Student: A glutamate on a helix of the target sits against the alanine, valine and arginine side chains of a 66-residue minibinder. The target is the bacterial tRNA threonylcarbamoyladenosine biosynthesis protein TsaE: MEYFSNSPEDTKGFAFSFSKKINCGQIIALIGDLGSGKTTFSKGFAKGLGIENTVSSPTFKLVSEYHNEFSLFHIDCYRLEDVNEFLIIGGQELLSNREAVILIEWPERIKPLWEKDWIYVYFEHDDKNSNKRKIIIKDSVK

The starting binder is: SVLEMAQALHRVVKRATANDNDMVVRLGARGYRRLVVLARDNKDPEVAQLLREIKGDLDGYARRHQ

Co-folded model of the target and the binder:
Amino acid sequence: MEYFSNSPEDTKGFAFSFSKKINCGQIIALIGDLGSGKTTFSKGFAKGLGIENTVSSPTFKLVSEYHNEFSLFHIDCYRLEDVNEFLIIGGQELLSNREAVILIEWPERIKPLWEKDWIYVYFEHDDKNSNKRKIIIKDSVK
Amino acid sequence: SVLEMAQALHRVVKRATANDNDMVVRLGARGYRRLVVLARDNKDPEVAQLLREIKGDLDGYARRHQ
Repeated sequence: MEYFSNSPEDTKGFAFSFSKKINCGQIIALIGDLGSGKTTFSKGFAKGLGIENTVSSPTFKLVSEYHNEFSLFHIDCYRLEDVNEFLIIGGQELLSNREAVILIEWPERIKPLWEKDWIYVYFEHDDKNSNKRKIIIKDSVK
Repeated sequence: SVLEMAQALHRVVKRATANDNDMVVRLGARGYRRLVVLARDNKDPEVAQLLREIKGDLDGYARRHQ
């Protein structure tokens, strides 16, 4: 599935609608460069799940947890050097939480842990307009 | 390997304690206890040194945040 966003508000609206299709136990991996819209998407996604808190990328914290009917774990792997840093602190246990939705930024840093049933969301710049974004969703469960 | 896991934990704990990242420090302390068990028969002096440094960082953090 491909979506073309014209603004941060358009990205938030798309993420809001997309979140309504997401259930507990699902992992959403966000792939894209700095400034590609991952944090904007995360804000709209969290709002669509009914989370009223201000959501920001937990780049320095690694993990933030937000609560409503279920938990949202927002993981930012940017600062990880390799997958062992994630594993040694119990990262697999975190990813195995069936009662939560998990949102991962910079999932490339834990690539050996990727699974077919994750939802992969790619953020690309539009070559014609730097304010536009292309959002590609790959769901390999099907 | 045990050495690779010790190196990884050392990096994580050093960053977390330096940045006062309490959640990751707590996860790192749990990882340290697991690594000590995994390394109990390991004779590599580099692993032993890394474990001492990790403990030192964790203890230093605990003293600052009593």

How do they fit together?

Tutor: The structures and binding effects here are all computed, not measured, so they may be mistaken. That glutamate is the target's Glu85. On the binder's first helix, Arg11 and Arg15 form salt bridges with it, Ala8 and Val12 rest against it, and Met5 and Leu9 touch the target's Ile88. Binder Asn21, in a loop, meets target Lys61. On the binder's second helix, Met23 and Leu27 lie against the target's Val63 and Ile89, respectively.

Student: What comes of changing the binder's leucine 27 to arginine?

Tutor: Predicted affinity rises, and this variant becomes the current lead. Arginine keeps leucine's contact with target Ile89 and adds hydrogen bonds to the backbone of Ile89 and Gly90. Its long stem probably stands in for leucine while its tip reaches polar atoms. Binder Val24 also gains contact with target Leu62.

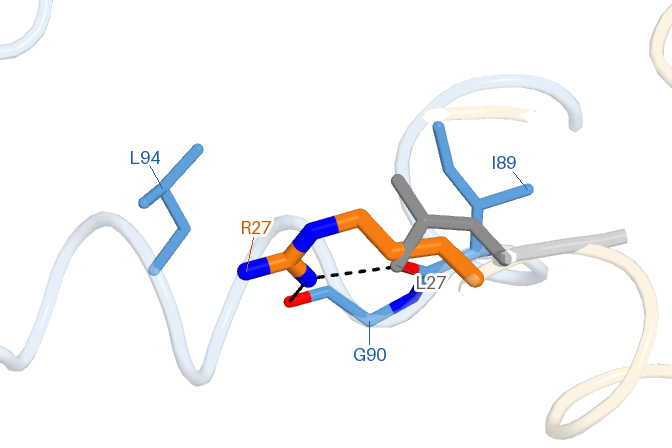
Leucine 27 to arginine, with the old side chain gray, the new one orange, and target Ile89, Gly90 and Leu94 blue. Each close-up shows one of several predicted models, with close polar atoms joined by dashes; the discussion ignores those that don't recur across predictions.

Student: And alanine 8 to leucine, on the first helix?

Tutor: The variant ranks far lower. Alanine sits against target Asn84 and Glu85, whereas with leucine the binder cannot be placed reliably. There may be room only for a small side chain here.

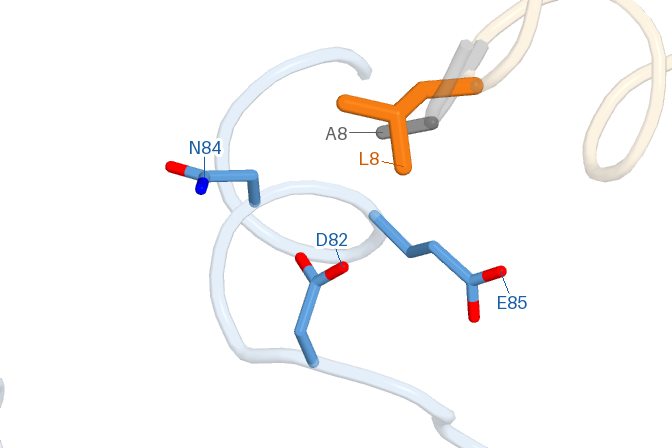
Alanine 8 to leucine, beside target Asp82, Asn84 and Glu85.

Student: What about asparagine 21 to aspartate, in the loop?

Tutor: This replacement is predicted to be helpful and joins Arg27 in the current lead. The residue still touches target Lys61, but its backbone hydrogen bond moves from Lys61 to Leu62. Aspartate accepts hydrogen bonds well, and its charge may suit the nearby lysine. Binder Arg15 also picks up a hydrogen bond to the backbone of target Arg79.

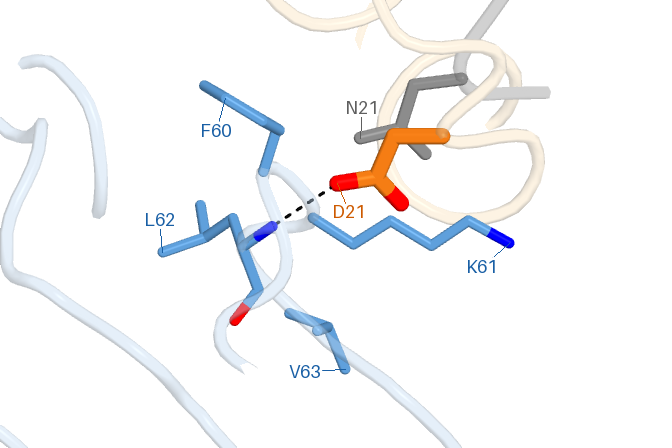
Asparagine 21 to aspartate, with target Phe60, Lys61, Leu62 and Val63.

Student: Suppose aspartate 20 to serine comes together with aspartate 21 to threonine?

Tutor: That variant is less likely to bind, by the model, so both aspartates stay. Position 20 loses its faint touch on target Lys61. Thr21 still lies against Lys61 but lacks the hydrogen bond to Leu62, and binder Arg15 lets go of target Arg79. The missing bonds are a plausible cause, though neither replacement can be blamed alone.

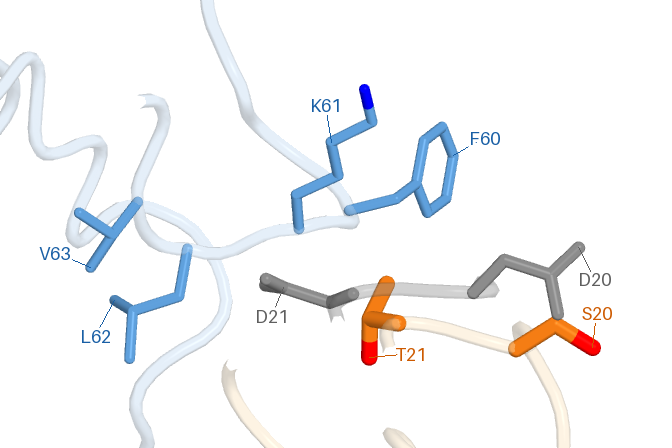
Aspartate 20 to serine and aspartate 21 to threonine, near target Phe60 through Val63.

Student: On the second helix, how do methionine 23 to phenylalanine and glycine 31 to threonine fare together?

Tutor: The pair ranks higher, and both enter the current lead. Phe23 keeps methionine's contacts with target Val63, Glu65 and Phe73 and also reaches Leu94, so the ring seems to fill this largely hydrophobic patch better. Where glycine only grazes target Ile88, Thr31 rests on it and hydrogen-bonds to its backbone. Either or both could account for the gain.

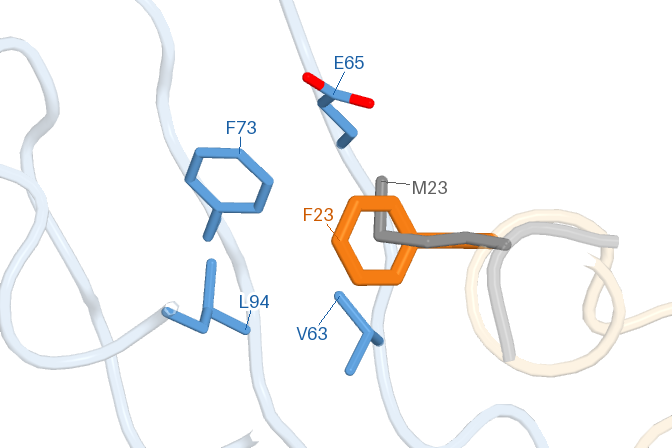
Methionine 23 to phenylalanine, among target Val63, Glu65, Phe73 and Leu94.

Student: Back on the first helix, what does leucine 9 to tyrosine do?

Tutor: Predicted affinity falls sharply. Both side chains touch target Ile88, but with tyrosine, binder Arg15 loses its hydrogen bond to target Arg79, and binder Arg30 its salt bridge with target Glu93. The bulky, more polar ring may nudge the helices out of position.

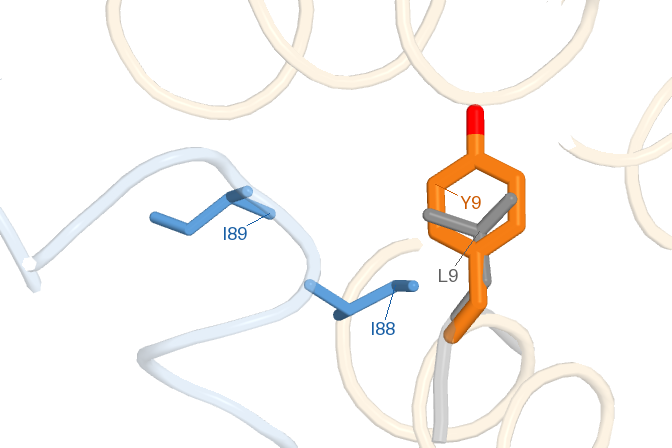
Leucine 9 to tyrosine, next to target Ile88 and Ile89.

Student: What if phenylalanine 23 goes back to methionine, with Thr31 still in place?

Tutor: The reversal is predicted to be harmful. Methionine holds on to target Val63 and Phe73 but gives up Glu65 and Leu94, and binder Arg30 loses its salt bridge. Because only position 23 changes, this shows that phenylalanine contributes in its own right, probably through broader packing. Phe23 stays.

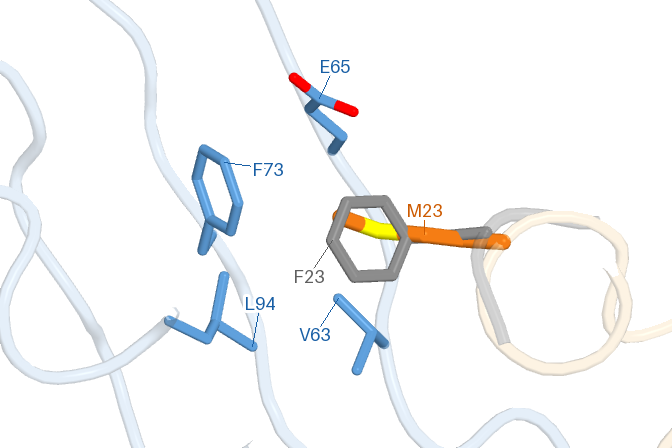
Phenylalanine 23 to methionine, with target Val63, Glu65, Phe73 and Leu94.

Student: How does leucine 9 to methionine compare with the current lead?

Tutor: It ranks lower. The contact with target Ile88 persists, while binder Ala8 gains target Glu85 and binder Arg30 parts from target Glu93. Leucine's branched shape may fit more snugly than a flexible, unbranched chain.

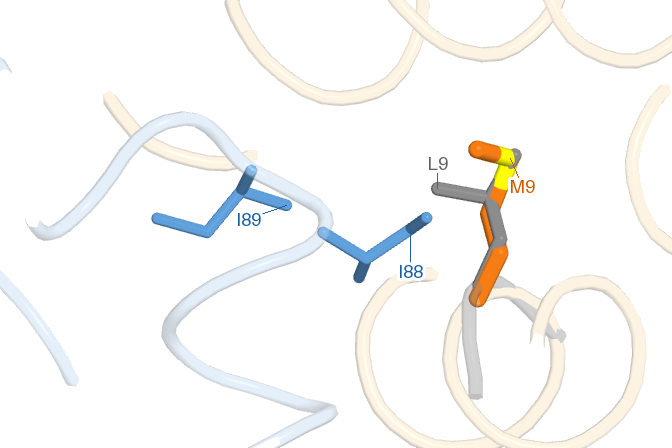
Leucine 9 to methionine, beside target Ile88 and Ile89.

Student: And valine 12 to aspartate, a turn along that helix?

Tutor: By the model, this variant is much less likely to bind. Valine lies against target Glu85, and the aspartate version yields no trustworthy bound arrangement. A carboxylate there would presumably repel the glutamate and be costly to shield from water.

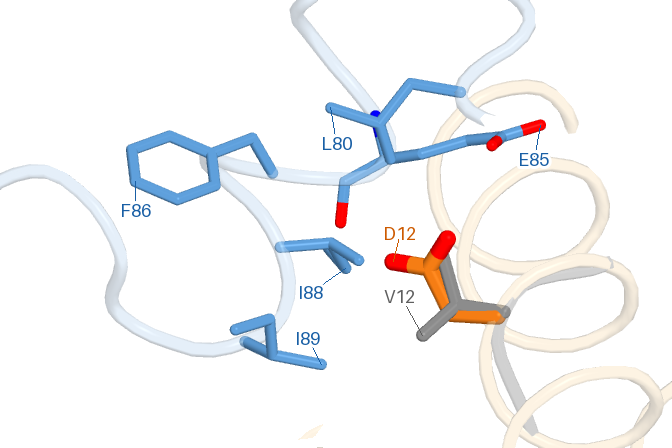
Valine 12 to aspartate, laid onto the earlier design's pose, with target Leu80, Glu85, Phe86, Ile88 and Ile89.

Student: What about threonine 17 to valine?

Tutor: It is predicted to be harmless, with no clear gain, so the current lead keeps threonine. Neither residue makes lasting contact with the target from this spot late in the first helix, which probably explains the indifference.

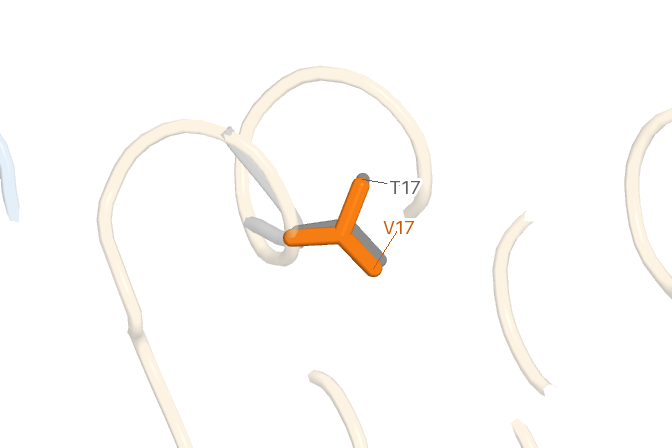
Threonine 17 to valine, with no target residue close enough to draw.

Student: What happens with arginine 15 to tyrosine?

Tutor: Predicted affinity falls. From the first helix, arginine forms a salt bridge with target Glu85 and a hydrogen bond to the Arg79 backbone. Tyrosine leans on target Phe60 and Arg79 but makes neither polar link, and binder Phe23 loses target Glu65. Aromatic packing apparently cannot make up for those losses.

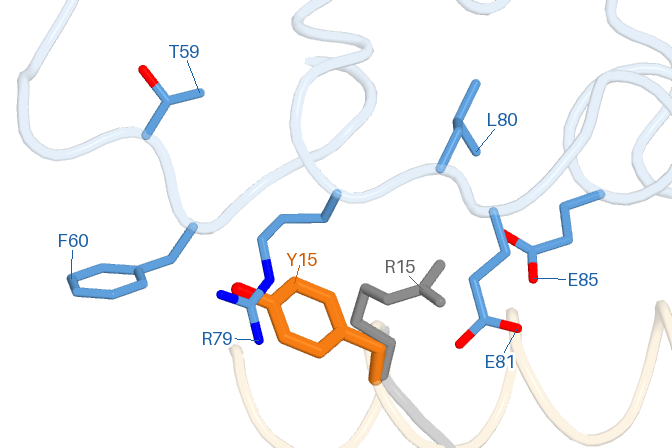
Arginine 15 to tyrosine, with target residues including Phe60, Arg79 and Glu85.

Student: On the second helix, how does valine 24 to leucine do?

Tutor: It ranks far below the current lead. Valine nestles against target Leu62 and Val63, while leucine trades Val63 for Ile89. Binder Phe23 also loses target Phe73, and binder Arg11 and Arg15 shed contacts. The extra bulk seems to disturb the seating of both helices.

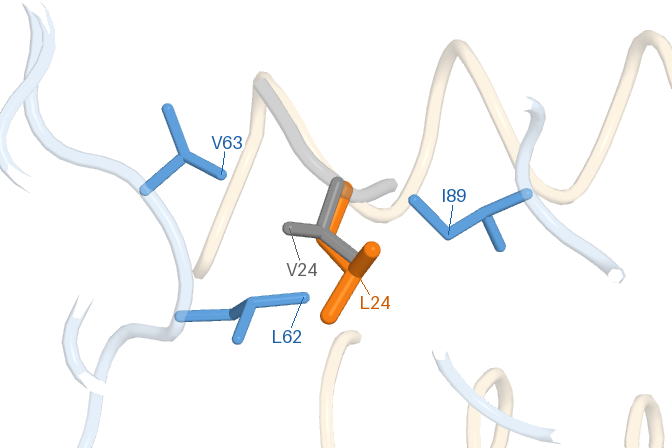
Valine 24 to leucine, among target Leu62, Val63 and Ile89.

Student: And valine 2 to isoleucine along with lysine 14 to glutamate?

Tutor: Predicted affinity is about unchanged, and neither is carried forward. These first-helix positions have no settled contact with the target before or after. Binder Arg15 does lose its hydrogen bond to target Arg79, which suggests that this bond alone is not decisive.

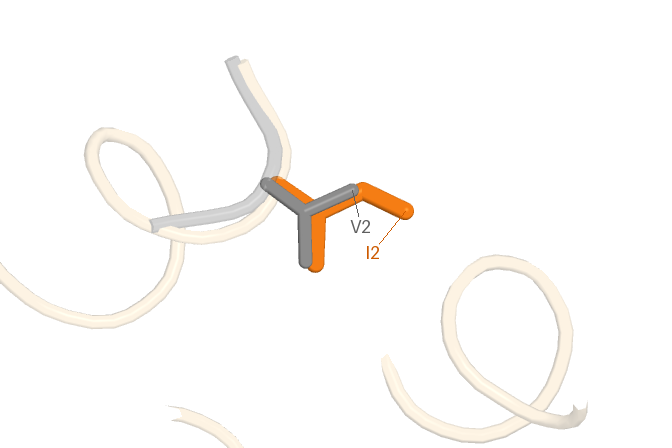
Valine 2 to isoleucine, with no target residue near enough to show.

Student: What does arginine 11 to methionine do?

Tutor: The design becomes less likely to bind, by the model. Arginine reaches from the first helix to form salt bridges with target Glu81, Asp82 and Glu85, whereas methionine merely brushes Glu81 and Glu85. This acidic cluster appears to call for positive charge as well as length.

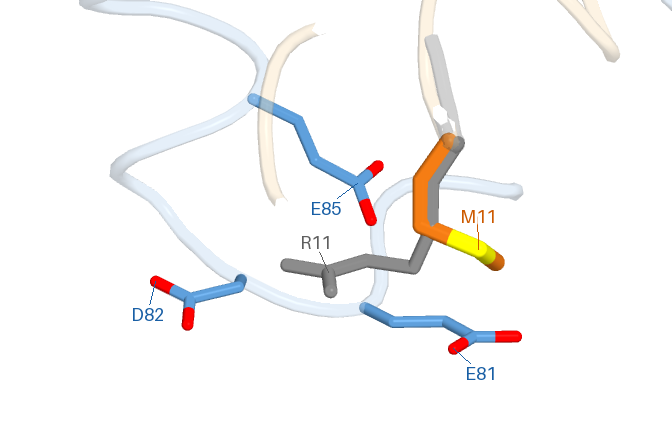
Arginine 11 to methionine, facing target Glu81, Asp82 and Glu85.

Student: In the loop, what about aspartate 20 to glutamate?

Tutor: The variant ranks about level with the current lead, which keeps aspartate. Both acids only skim target Lys61, so lengthening the side chain while keeping its charge seems to matter little.

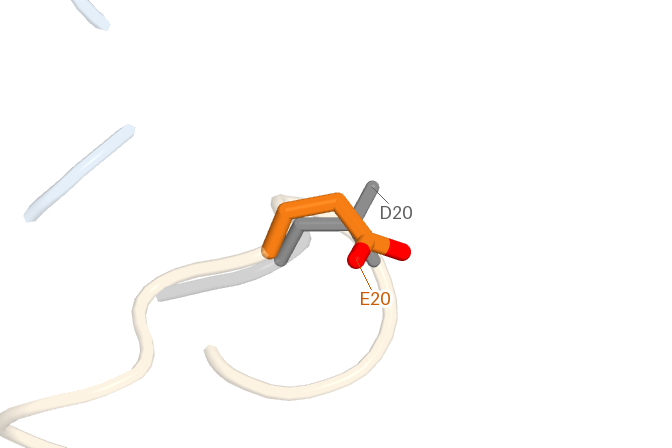
Aspartate 20 to glutamate, with no target residue within drawing distance.

Student: Suppose valine 24 to leucine is combined with arginine 30 to alanine?

Tutor: Together they are predicted to be very harmful. Leu24 again swaps target Val63 for Ile89, and Ala30, further along the second helix, cannot make arginine's salt bridge with target Glu93. Since Leu24 alone already causes a large drop, the cost of removing Arg30 remains unclear.

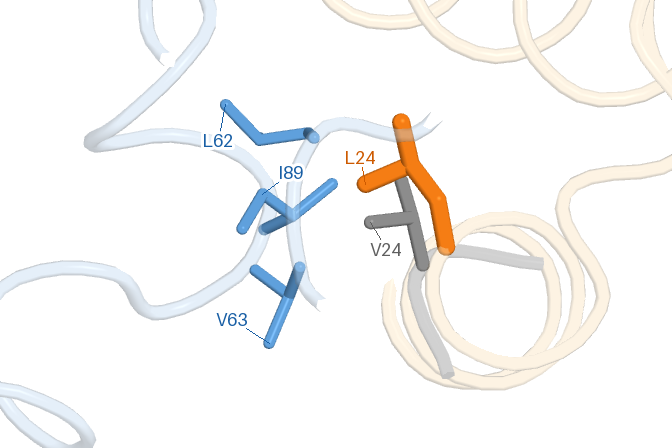
Valine 24 to leucine in the paired variant, with target Leu62, Val63 and Ile89.

Student: How about asparagine 19 to glutamate, at the end of the first helix?

Tutor: That one ranks lower. Glutamate keeps asparagine's contact with target Phe60 and adds a salt bridge with Arg79, so the contacts do not explain the result. An extra salt bridge is no guarantee of improvement.

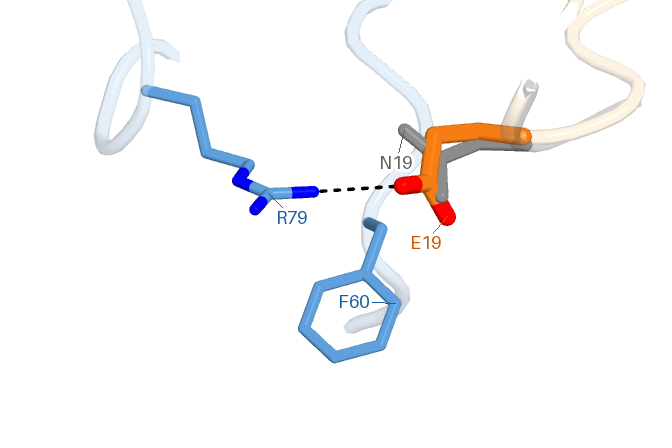
Asparagine 19 to glutamate, beside target Phe60 and Arg79.

Student: And leucine 9 to alanine?

Tutor: Predicted affinity falls. Alanine still touches target Ile88, but probably covers less of its hydrophobic surface. With tyrosine and methionine also ranking lower, this position seems to favor both the size and the shape of leucine.

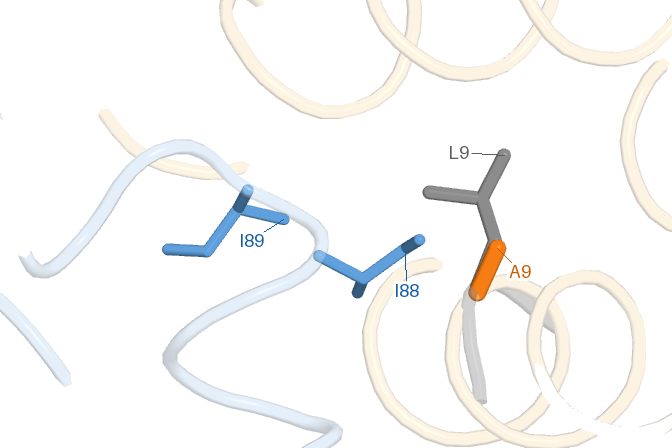
Leucine 9 to alanine, near target Ile88 and Ile89.

Student: Which design comes out best overall?

Tutor: The one carrying asparagine 21 to aspartate, methionine 23 to phenylalanine, leucine 27 to arginine and glycine 31 to threonine. It ranks far higher than the start, and its interface is predicted with confidence. Its sequence is: SVLEMAQALHRVVKRATANDDDFVVRRGARTYRRLVVLARDNKDPEVAQLLREIKGDLDGYARRHQ

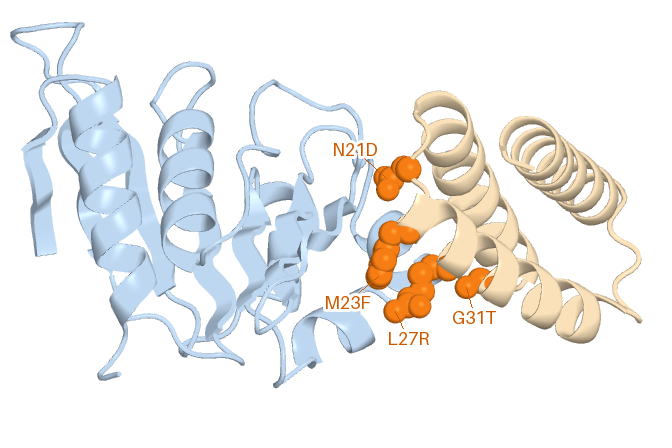
The whole final complex, with the target pale blue, the binder pale orange, and side chains that differ from the start as orange spheres.

Student: So what does this target want from a binder?

Tutor: On the binder's first helix, the predictions favor arginines at 11 and 15, facing the target's acidic patch around Glu85. Beside them belong closely fitted nonpolar residues: a small Ala8, Leu9 against target Ile88, and Val12 against Glu85.

In the binder's loop, they favor aspartate at 21, bonded to the backbone of target Leu62. On the second helix, they favor an aromatic Phe23 in the target's Val63, Phe73 and Leu94 patch, a compact Val24, and Arg27 along target Ile89, although its backbone hydrogen bonds are absent from the final complex. Binder Thr31 and Arg30 meet target Ile88 and Glu93, respectively, but their separate worth is untested.

Binder positions 2, 14, 17 and 20 tolerate the replacements tried there, apart from the unresolved serine at 20. The predictions argue against extra bulk at 8 or 24, trading away leucine at 9, an acid at 12 or 19, and removing the positive charge at 11 or 15.